# Minibinder design review: Class II Aldolase and Adducin domain protein

The target is a Class II Aldolase and Adducin domain protein from Eubacteriales.

Target sequence: MYEEFIYRQAVRQTKQDMLKVGVRLAEKGLLIGKGGNYSVRIGENQMLLTASGFCKSEIGEEQISLVDLDGNLLDGLKPAADIRMHLEVYRSMPDIRAIVHSHPPVMTGFAMSNYTFGDFCMPEAMLDIGGIEVTDFSVPTTEEVAQVVHKCIVKNPDVRALILKGHGVLCLSPLDVMDACYKLECLEAVGQAILVTKALGGAYRMTPREIEGVRALLAKK

Starting binder sequence: MSWAEVEARRKRELIEALAEVEGNPSLSPEEKARAQLQAMIDAAAKGLSLKSIREAWRIAKES

In silico complex, binder last:
């Protein structure tokens, strides 16, 4: 009886946090149209995931579905078409609690390019985001998406942001869905900074001493 | 990290949160009860199993 109350309150609290994500991202122009979806893992084998076909800033709790990690709908409406990448993350990364996916204008532009993040660094933004990987191309909503996501996880088990080539971005948090949301905001800001440096003739080159200072900072994290 | 390791870490975090509330002299008994219930709800929202929450409560009360 007490355990049922705790579980129901946890689910309700989680759904409320998920609704806040939609409002916040839309207010910042990071959630466009009916695109985007987000999920929260609720135990070993289940997640809450936004339903397909809605503007996510305008949903209520009824548009957040309960799904098992085999992809079976347990309660609610048809889940997001992008479910496969959510499942892949949770299956492969037990410590990830929340995922936010959207098509933010600047970073979607980077997803349509061959840019990589190897040489560019904004130290405080990288502390807030974590590891960034760019996937191979996959057709959105297909099984290929899980495959390219899996490759990035194997390559970098500490990845927290994936640039989905030809698609958008996927932000992962071991903390909560608001933290995943903040990572997406930071990622867009990084993209804006990179765009500005490209327009101004490219980013300055860091000295070996500056590089070591940044590496030392990131190692503390 | 395995799910078992994630579960164990979250269980330890809950035990610490429950003990911190219990030892806070600024809280009334009613405030402690509410804060401890909220800590258990927060842990469940993070995905900690109800079994682990029950065990964490037992351990925190014994400390």
């Amino acid at each position: 009886m007490y355990e049922e109350f705790i579980y129901r309150q946890a689910v309700r609290q989680t759904k409320q946090d998920m609704l806040k994500v939609g409002v916040r991202l839309a207010e910042k122009g990071l959630l466009i149209g009916k695109g985007g979806n987000y999920s929260v893992r609720i135990g070993e084998n289940q997640m809450l995931l936004t339903a397909s076909g809605f503007c996510k800033s305008e949903i209520g709790e009824e548009q957040i579905s309960l799904v098992d990690l085999d992809g079976n709908l347990l309660d609610g409406l048809k889940p997001a078409a992008d479910i496969r990448m959510h499942l892949e993350v949770y299956r492969s990364m037990p410590d990830i609690r929340a995922i936010v996916h959207s098509h933010p204008p600047v970073m979607t532009g980077f997803a349509m390019s061959n840019y990589t993040f190897g040489d560019f660094c904004m130290p405080e933004a990288m502390l807030d985001i974590g590891g960034i990987e760019v996937t191979d191309f996959s057709v959105p909503t297909t099984e290929e998406v899980a495959q390219v996501v899996h490759k990035c996880i194997v390559k970098n088990p500490d990845v927290r942001a994936l640039i989905l080539k030809g698609h958008g971005v996927l932000c992962l948090s071991p903390l909560d869905v608001m933290d995943a949301c903040y990572k997406l905001e930071c990622l867009e800001a990084v993209g804006q900074a990179i765009l500005v440096t490209k327009a101004l003739g490219g980013a300055y080159r860091m000295t070996p001493r500056e590089i070591e200072g940044v590496r030392a900072l990131l190692a503390k994290k | 990290m395995s799910w078992a390791e994630v579960e164990a870490r979250r269980k330890r975090e809950l035990i610490e949160a429950l003990a911190e509330v219990e030892g806070n002299p600024s809280l009334s008994p009613e405030e402690k009860a509410r804060a401890q219930l909220q800590a258990m709800i927060d842990a469940a929202a993070k995905g900690l199993s109800l079994k682990s929450i029950r065990e964490a409560w037992r351990i925190a009360k014994e400390s």

All structures and binding effects here are computed predictions, and experiments might show something different.

## The loop around Asp95 and the target helix

The first variant, R10E, scores level with the starting design, which remains the running best. Binder Arg10, on helix 1, only grazes target Asp95 and Arg97, and glutamate makes no lasting contact. Reversing the charge does not produce a steady salt bridge with target Arg97.

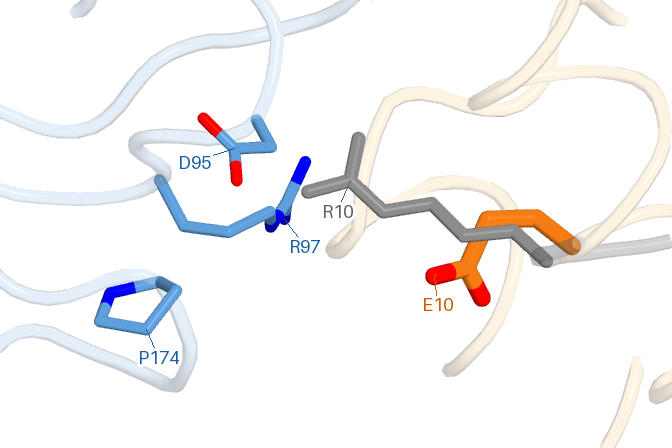
R10E near target Asp95 and Arg97, with the old side chain in gray, the new one in orange and target residues in blue. Each close-up shows one of several predicted models, with close polar atoms joined by dashes; only those that persist from model to model count as bonds in the text.

I41M is strongly disfavored by the calculation and is dropped. Binder Ile41, on helix 2, rests against Ile6, Gln9 and Ala10 of a target helix. With methionine there is no reliably predicted complex. Both residues are hydrophobic, so the likely issue is shape: compact, branched isoleucine may fit where a longer, flexible chain cannot.

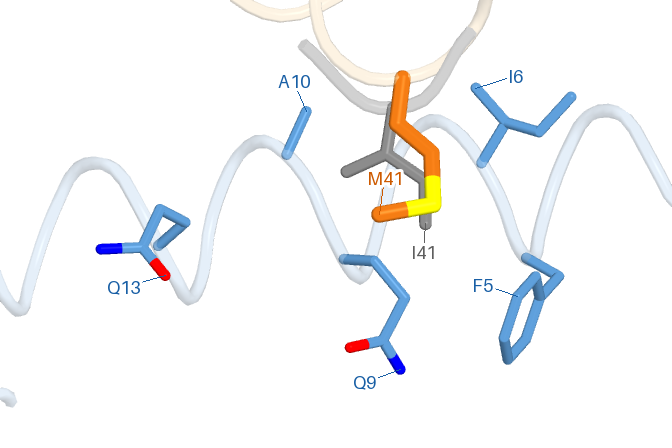
I41M beside target Phe5, Ile6, Gln9, Ala10 and Gln13.

Together, A17Q and A44R leave the modelled interaction essentially unchanged, and neither is kept. Binder position 17, on helix 1, has no persistent target contact with either residue. On helix 2, Ala44 only brushes target Ile6 and Ala10, whereas arginine lies against Ile6, Tyr7 and Ala10 and hydrogen-bonds to the backbone of target Ile42. These added contacts bring no evident gain.

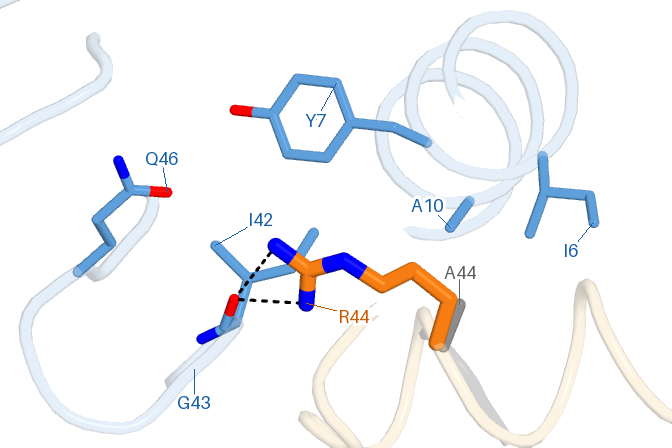
A44R among target Ile6, Tyr7, Ala10 and Ile42.

L50F scores below the running best, so leucine stays. Binder Leu50, on helix 3, sits against target Glu3 and Ile6. Phenylalanine keeps both and adds Tyr7, while binder Arg54 picks up target Met1. Elsewhere, however, binder Trp3 loses target Gly43 and Glu44. The larger ring may shift the binder, improving local packing at the expense of another patch.

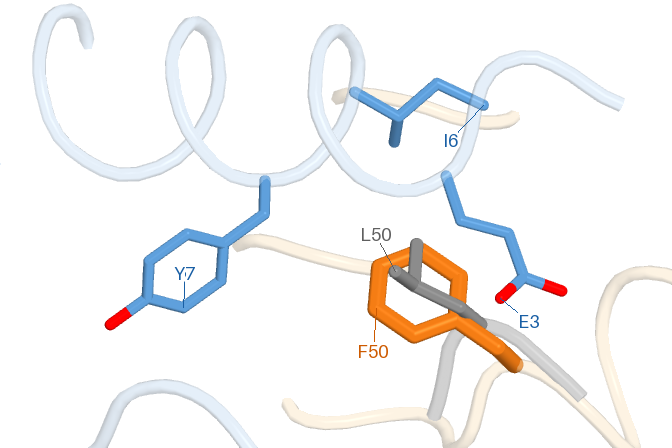
L50F next to target Glu3, Ile6 and Tyr7.

With A17Q and A44K, the modelled interaction gets stronger, and both changes enter the running best. Binder Gln17 again has no lasting contact. Lys44 reaches beyond alanine to cover target Ile6, Tyr7 and Ala10 and hydrogen-bond to the Ile42 backbone. Lysine suits such a site because its hydrocarbon stem can lie on nonpolar surface while its amine reaches a carbonyl.

This variant differs from the arginine version only at position 44, so lysine appears preferable, although their matching contacts do not explain why. Any contribution from A17Q remains unresolved.

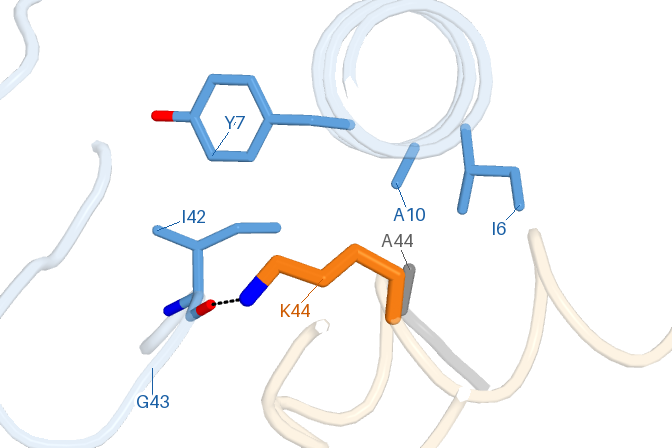
A44K among target Ile6, Tyr7, Ala10 and Ile42.

## Along the target helix and beside Pro94

L50K is expected to hurt badly and is not kept. In the running best, binder Leu50 touches target Glu3 and Tyr7. Lysine could in principle pair with the glutamate, but the calculation finds no dependable binding arrangement. Taken with L50F, this suggests that the site prefers a medium-sized aliphatic side chain.

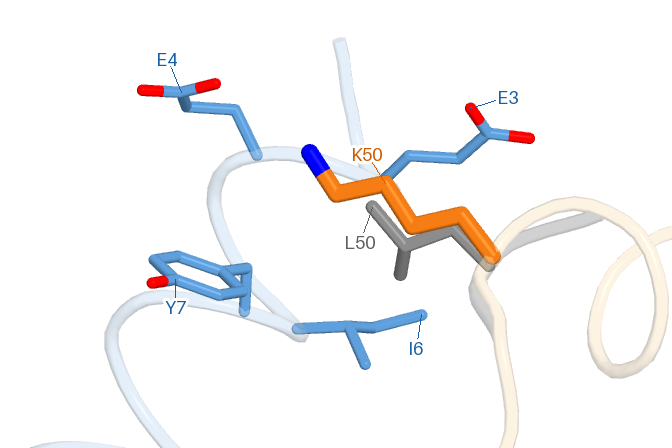
L50K laid onto the earlier design's pose, near target Glu3, Glu4, Ile6 and Tyr7.

The Q38Y variant scores far below the running best and is set aside. Binder Gln38, on helix 2, hydrogen-bonds to target Gln13, while tyrosine holds no steady contact. Its hydroxyl can also form hydrogen bonds, but the rigid ring probably places it poorly for this partner.

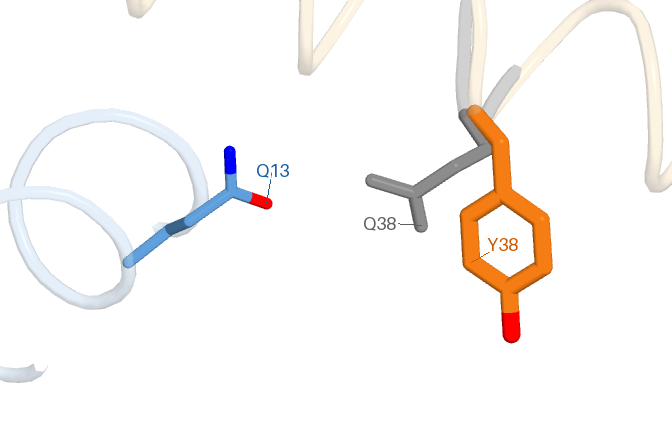
Q38Y beside target Gln13.

The calculation heavily disfavors S2I, so serine is retained. Binder Ser2, in the loop before helix 1, only skims target Pro94, yet the isoleucine variant cannot be placed on the target with confidence. So light a contact does not explain the result. Serine often caps the start of a helix, and losing that role could disturb neighboring binder Trp3.

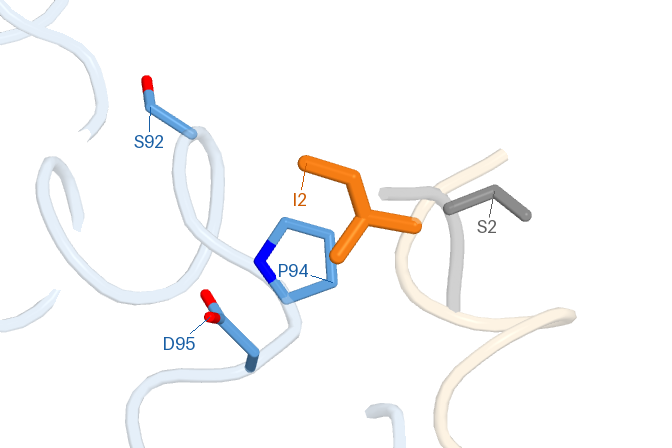
S2I superimposed on the earlier design's pose, near target Ser92, Pro94 and Asp95.

A45P makes the modelled interaction much weaker and is discarded. Binder Ala45, on helix 2, nestles against target Ala10, and no convincing complex emerges with proline. Proline lacks the backbone NH used in helical hydrogen bonding, so it may distort the segment carrying binder Ile41 and Lys44.

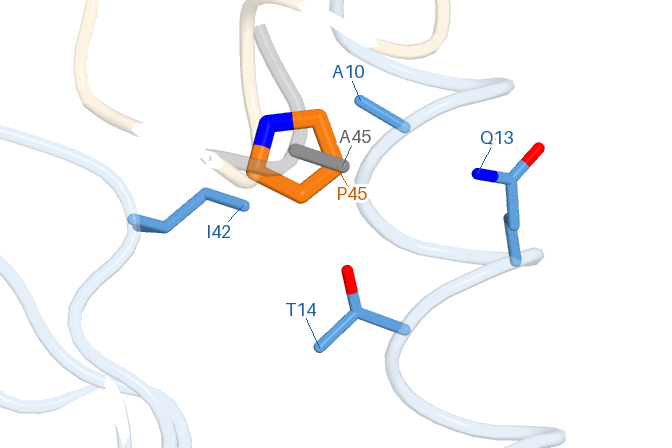
A45P laid onto the earlier design's pose, with target Ala10, Gln13, Thr14 and Ile42.

K44V is expected to hurt, and the running best keeps lysine. Valine still meets target Ile6 and Ala10 but gives up Tyr7 and the hydrogen bond to Ile42. Binder Val6 also loses target Pro94. This single change supports a role for lysine's reach and polar tip, though valine's low helix propensity may contribute.

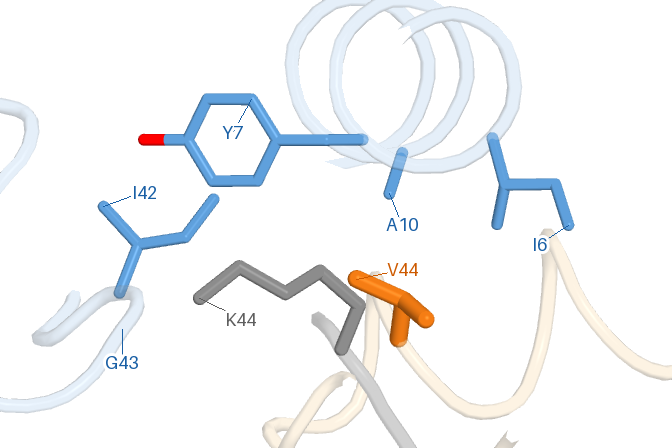
K44V with target Ile6, Tyr7, Ala10 and Ile42.

## The interface periphery and the Ile42 backbone

R34E scores above the running best and is carried forward. Binder position 34, on helix 2, makes no sustained target contact as either residue, so contacts do not explain the gain. Longer-range electrostatics or an effect on the binder's own helix are possible causes.

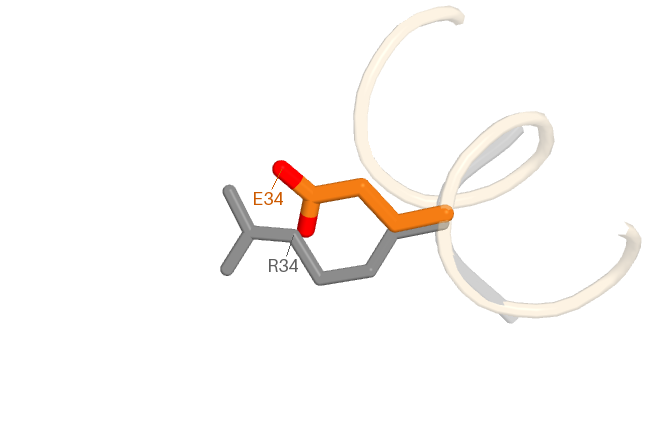
R34E, with no target residue close enough to be drawn.

With S2W, the modelled interaction gets far weaker, and serine stays. Tryptophan, like binder Ser2, makes only glancing contact with target Pro94, which leaves the loss unexplained at the interface. Isoleucine and tryptophan both remove a small polar residue, consistent with a structural role at the start of helix 1.

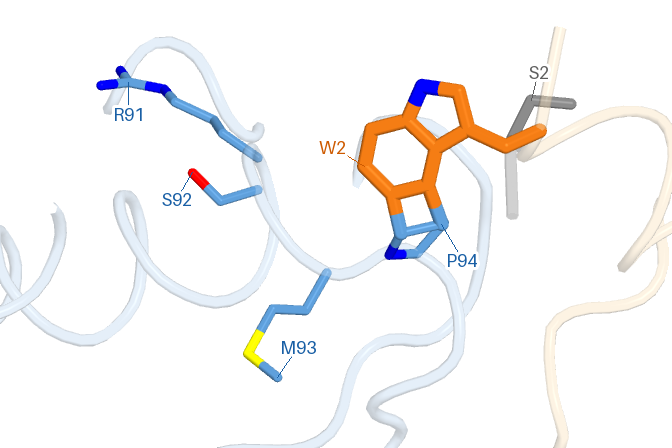
S2W near target Arg91, Ser92, Met93 and Pro94.

The pair E7D and K44A is disfavored by the calculation, and neither is adopted. Binder position 7, on helix 1, has no regular target contact before or after. Alanine at 44 trades lysine's packing and hydrogen bond for faint contacts with target Ile6, Ala10 and Arg97, and binder Lys46 stops resting against Arg97. Losing lysine is a plausible cause given K44V, but E7D may share responsibility.

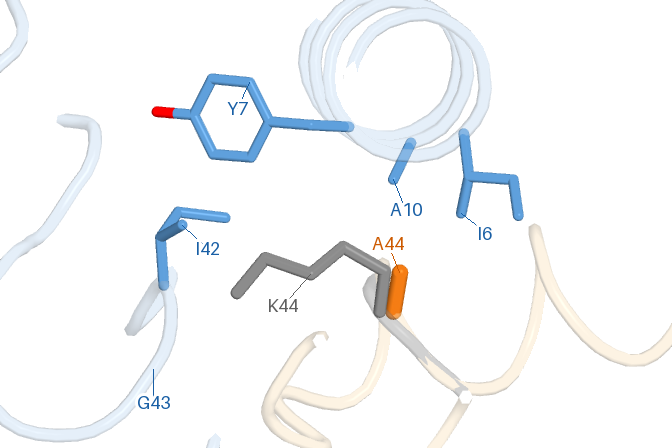
K44A with target Ile6, Tyr7, Ala10 and Ile42.

R10L is expected to help and joins the running best. Before this change, binder Arg10 lies against target Arg97, bringing two positive charges together. Leucine makes no lasting target contact, so relief of repulsion is a reasonable inference. However, R10E also removes that charge without benefit. Leucine may support the helix better, or the repulsion may matter less in the starting design, where the arginines hardly meet.

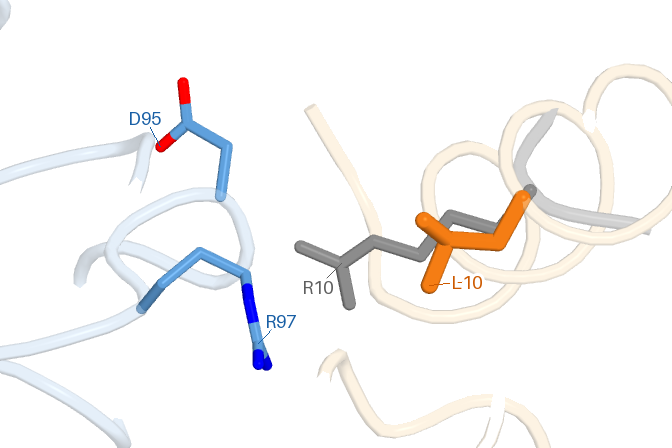
R10L near target Asp95 and Arg97.

K44L scores far below the running best and is not retained. Leucine preserves binder Lys44's packing with target Ile6, Tyr7 and Ala10 but cannot hydrogen-bond to Ile42, and binder Ala45 loses its contact with target Ala10. Covering the nonpolar patch is apparently insufficient. The loss is larger than with valine, which also lacks the hydrogen bond, so leucine's bulk may additionally disturb neighboring packing.

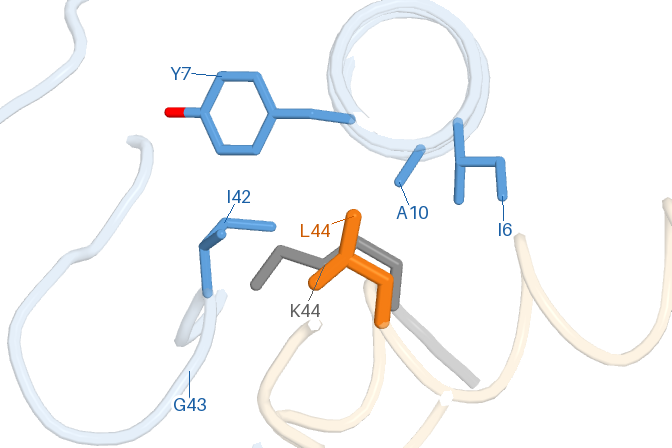
K44L among target Ile6, Tyr7, Ala10 and Ile42.

## The whole interface

The overall best design carries R10L, A17Q, R34E and A44K. It scores far above the start, and its interface is predicted with confidence.

Final binder sequence: MSWAEVEARLKRELIEQLAEVEGNPSLSPEEKAEAQLQAMIDAKAKGLSLKSIREAWRIAKES

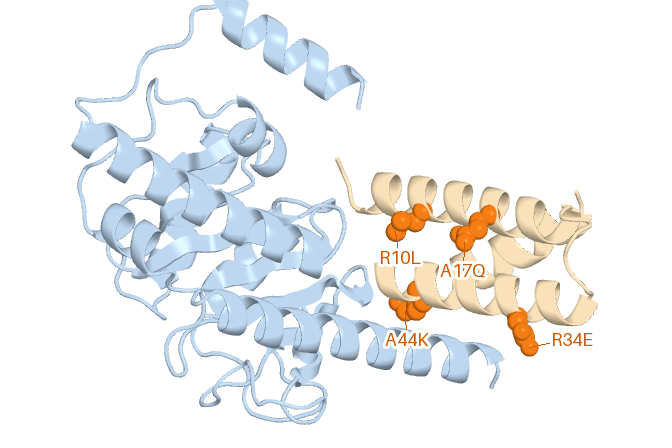
The final complex, with the target pale blue, the binder pale orange and side chains that differ from the start as orange spheres.

The predictions favor an interface centered on binder helix 2. Its Leu37, Met40, Ile41 and Ala45 cover the target helix around Ile6 and Ala10, while binder Gln38 and Asp42 hydrogen-bond to target Gln13. Binder Ala45 and Lys46 add backbone hydrogen bonds to target Arg97. On one flank, binder Trp3 meets target Arg41, Gly43 and Glu44, and binder Val6 meets target Pro94 and Asp95. On the other, target Glu3 touches binder Leu50 and forms a salt bridge with binder Arg54. Several of these positions are never varied, so their preferences remain open.

Among the binder positions tested, the calculation favors branched isoleucine at 41, a hydrogen-bonding glutamine at 38, small alanine at 45, aliphatic leucine at 50 and serine at 2. At 44 it prefers lysine, with a slender stem for packing and an amine for the target backbone. Away from direct contact, it favors leucine at 10 and glutamate at 34 over arginine. The predictions argue against bulky hydrophobic residues at 2, tyrosine at 38, methionine at 41, purely nonpolar side chains at 44, proline at 45, and phenylalanine or lysine at 50.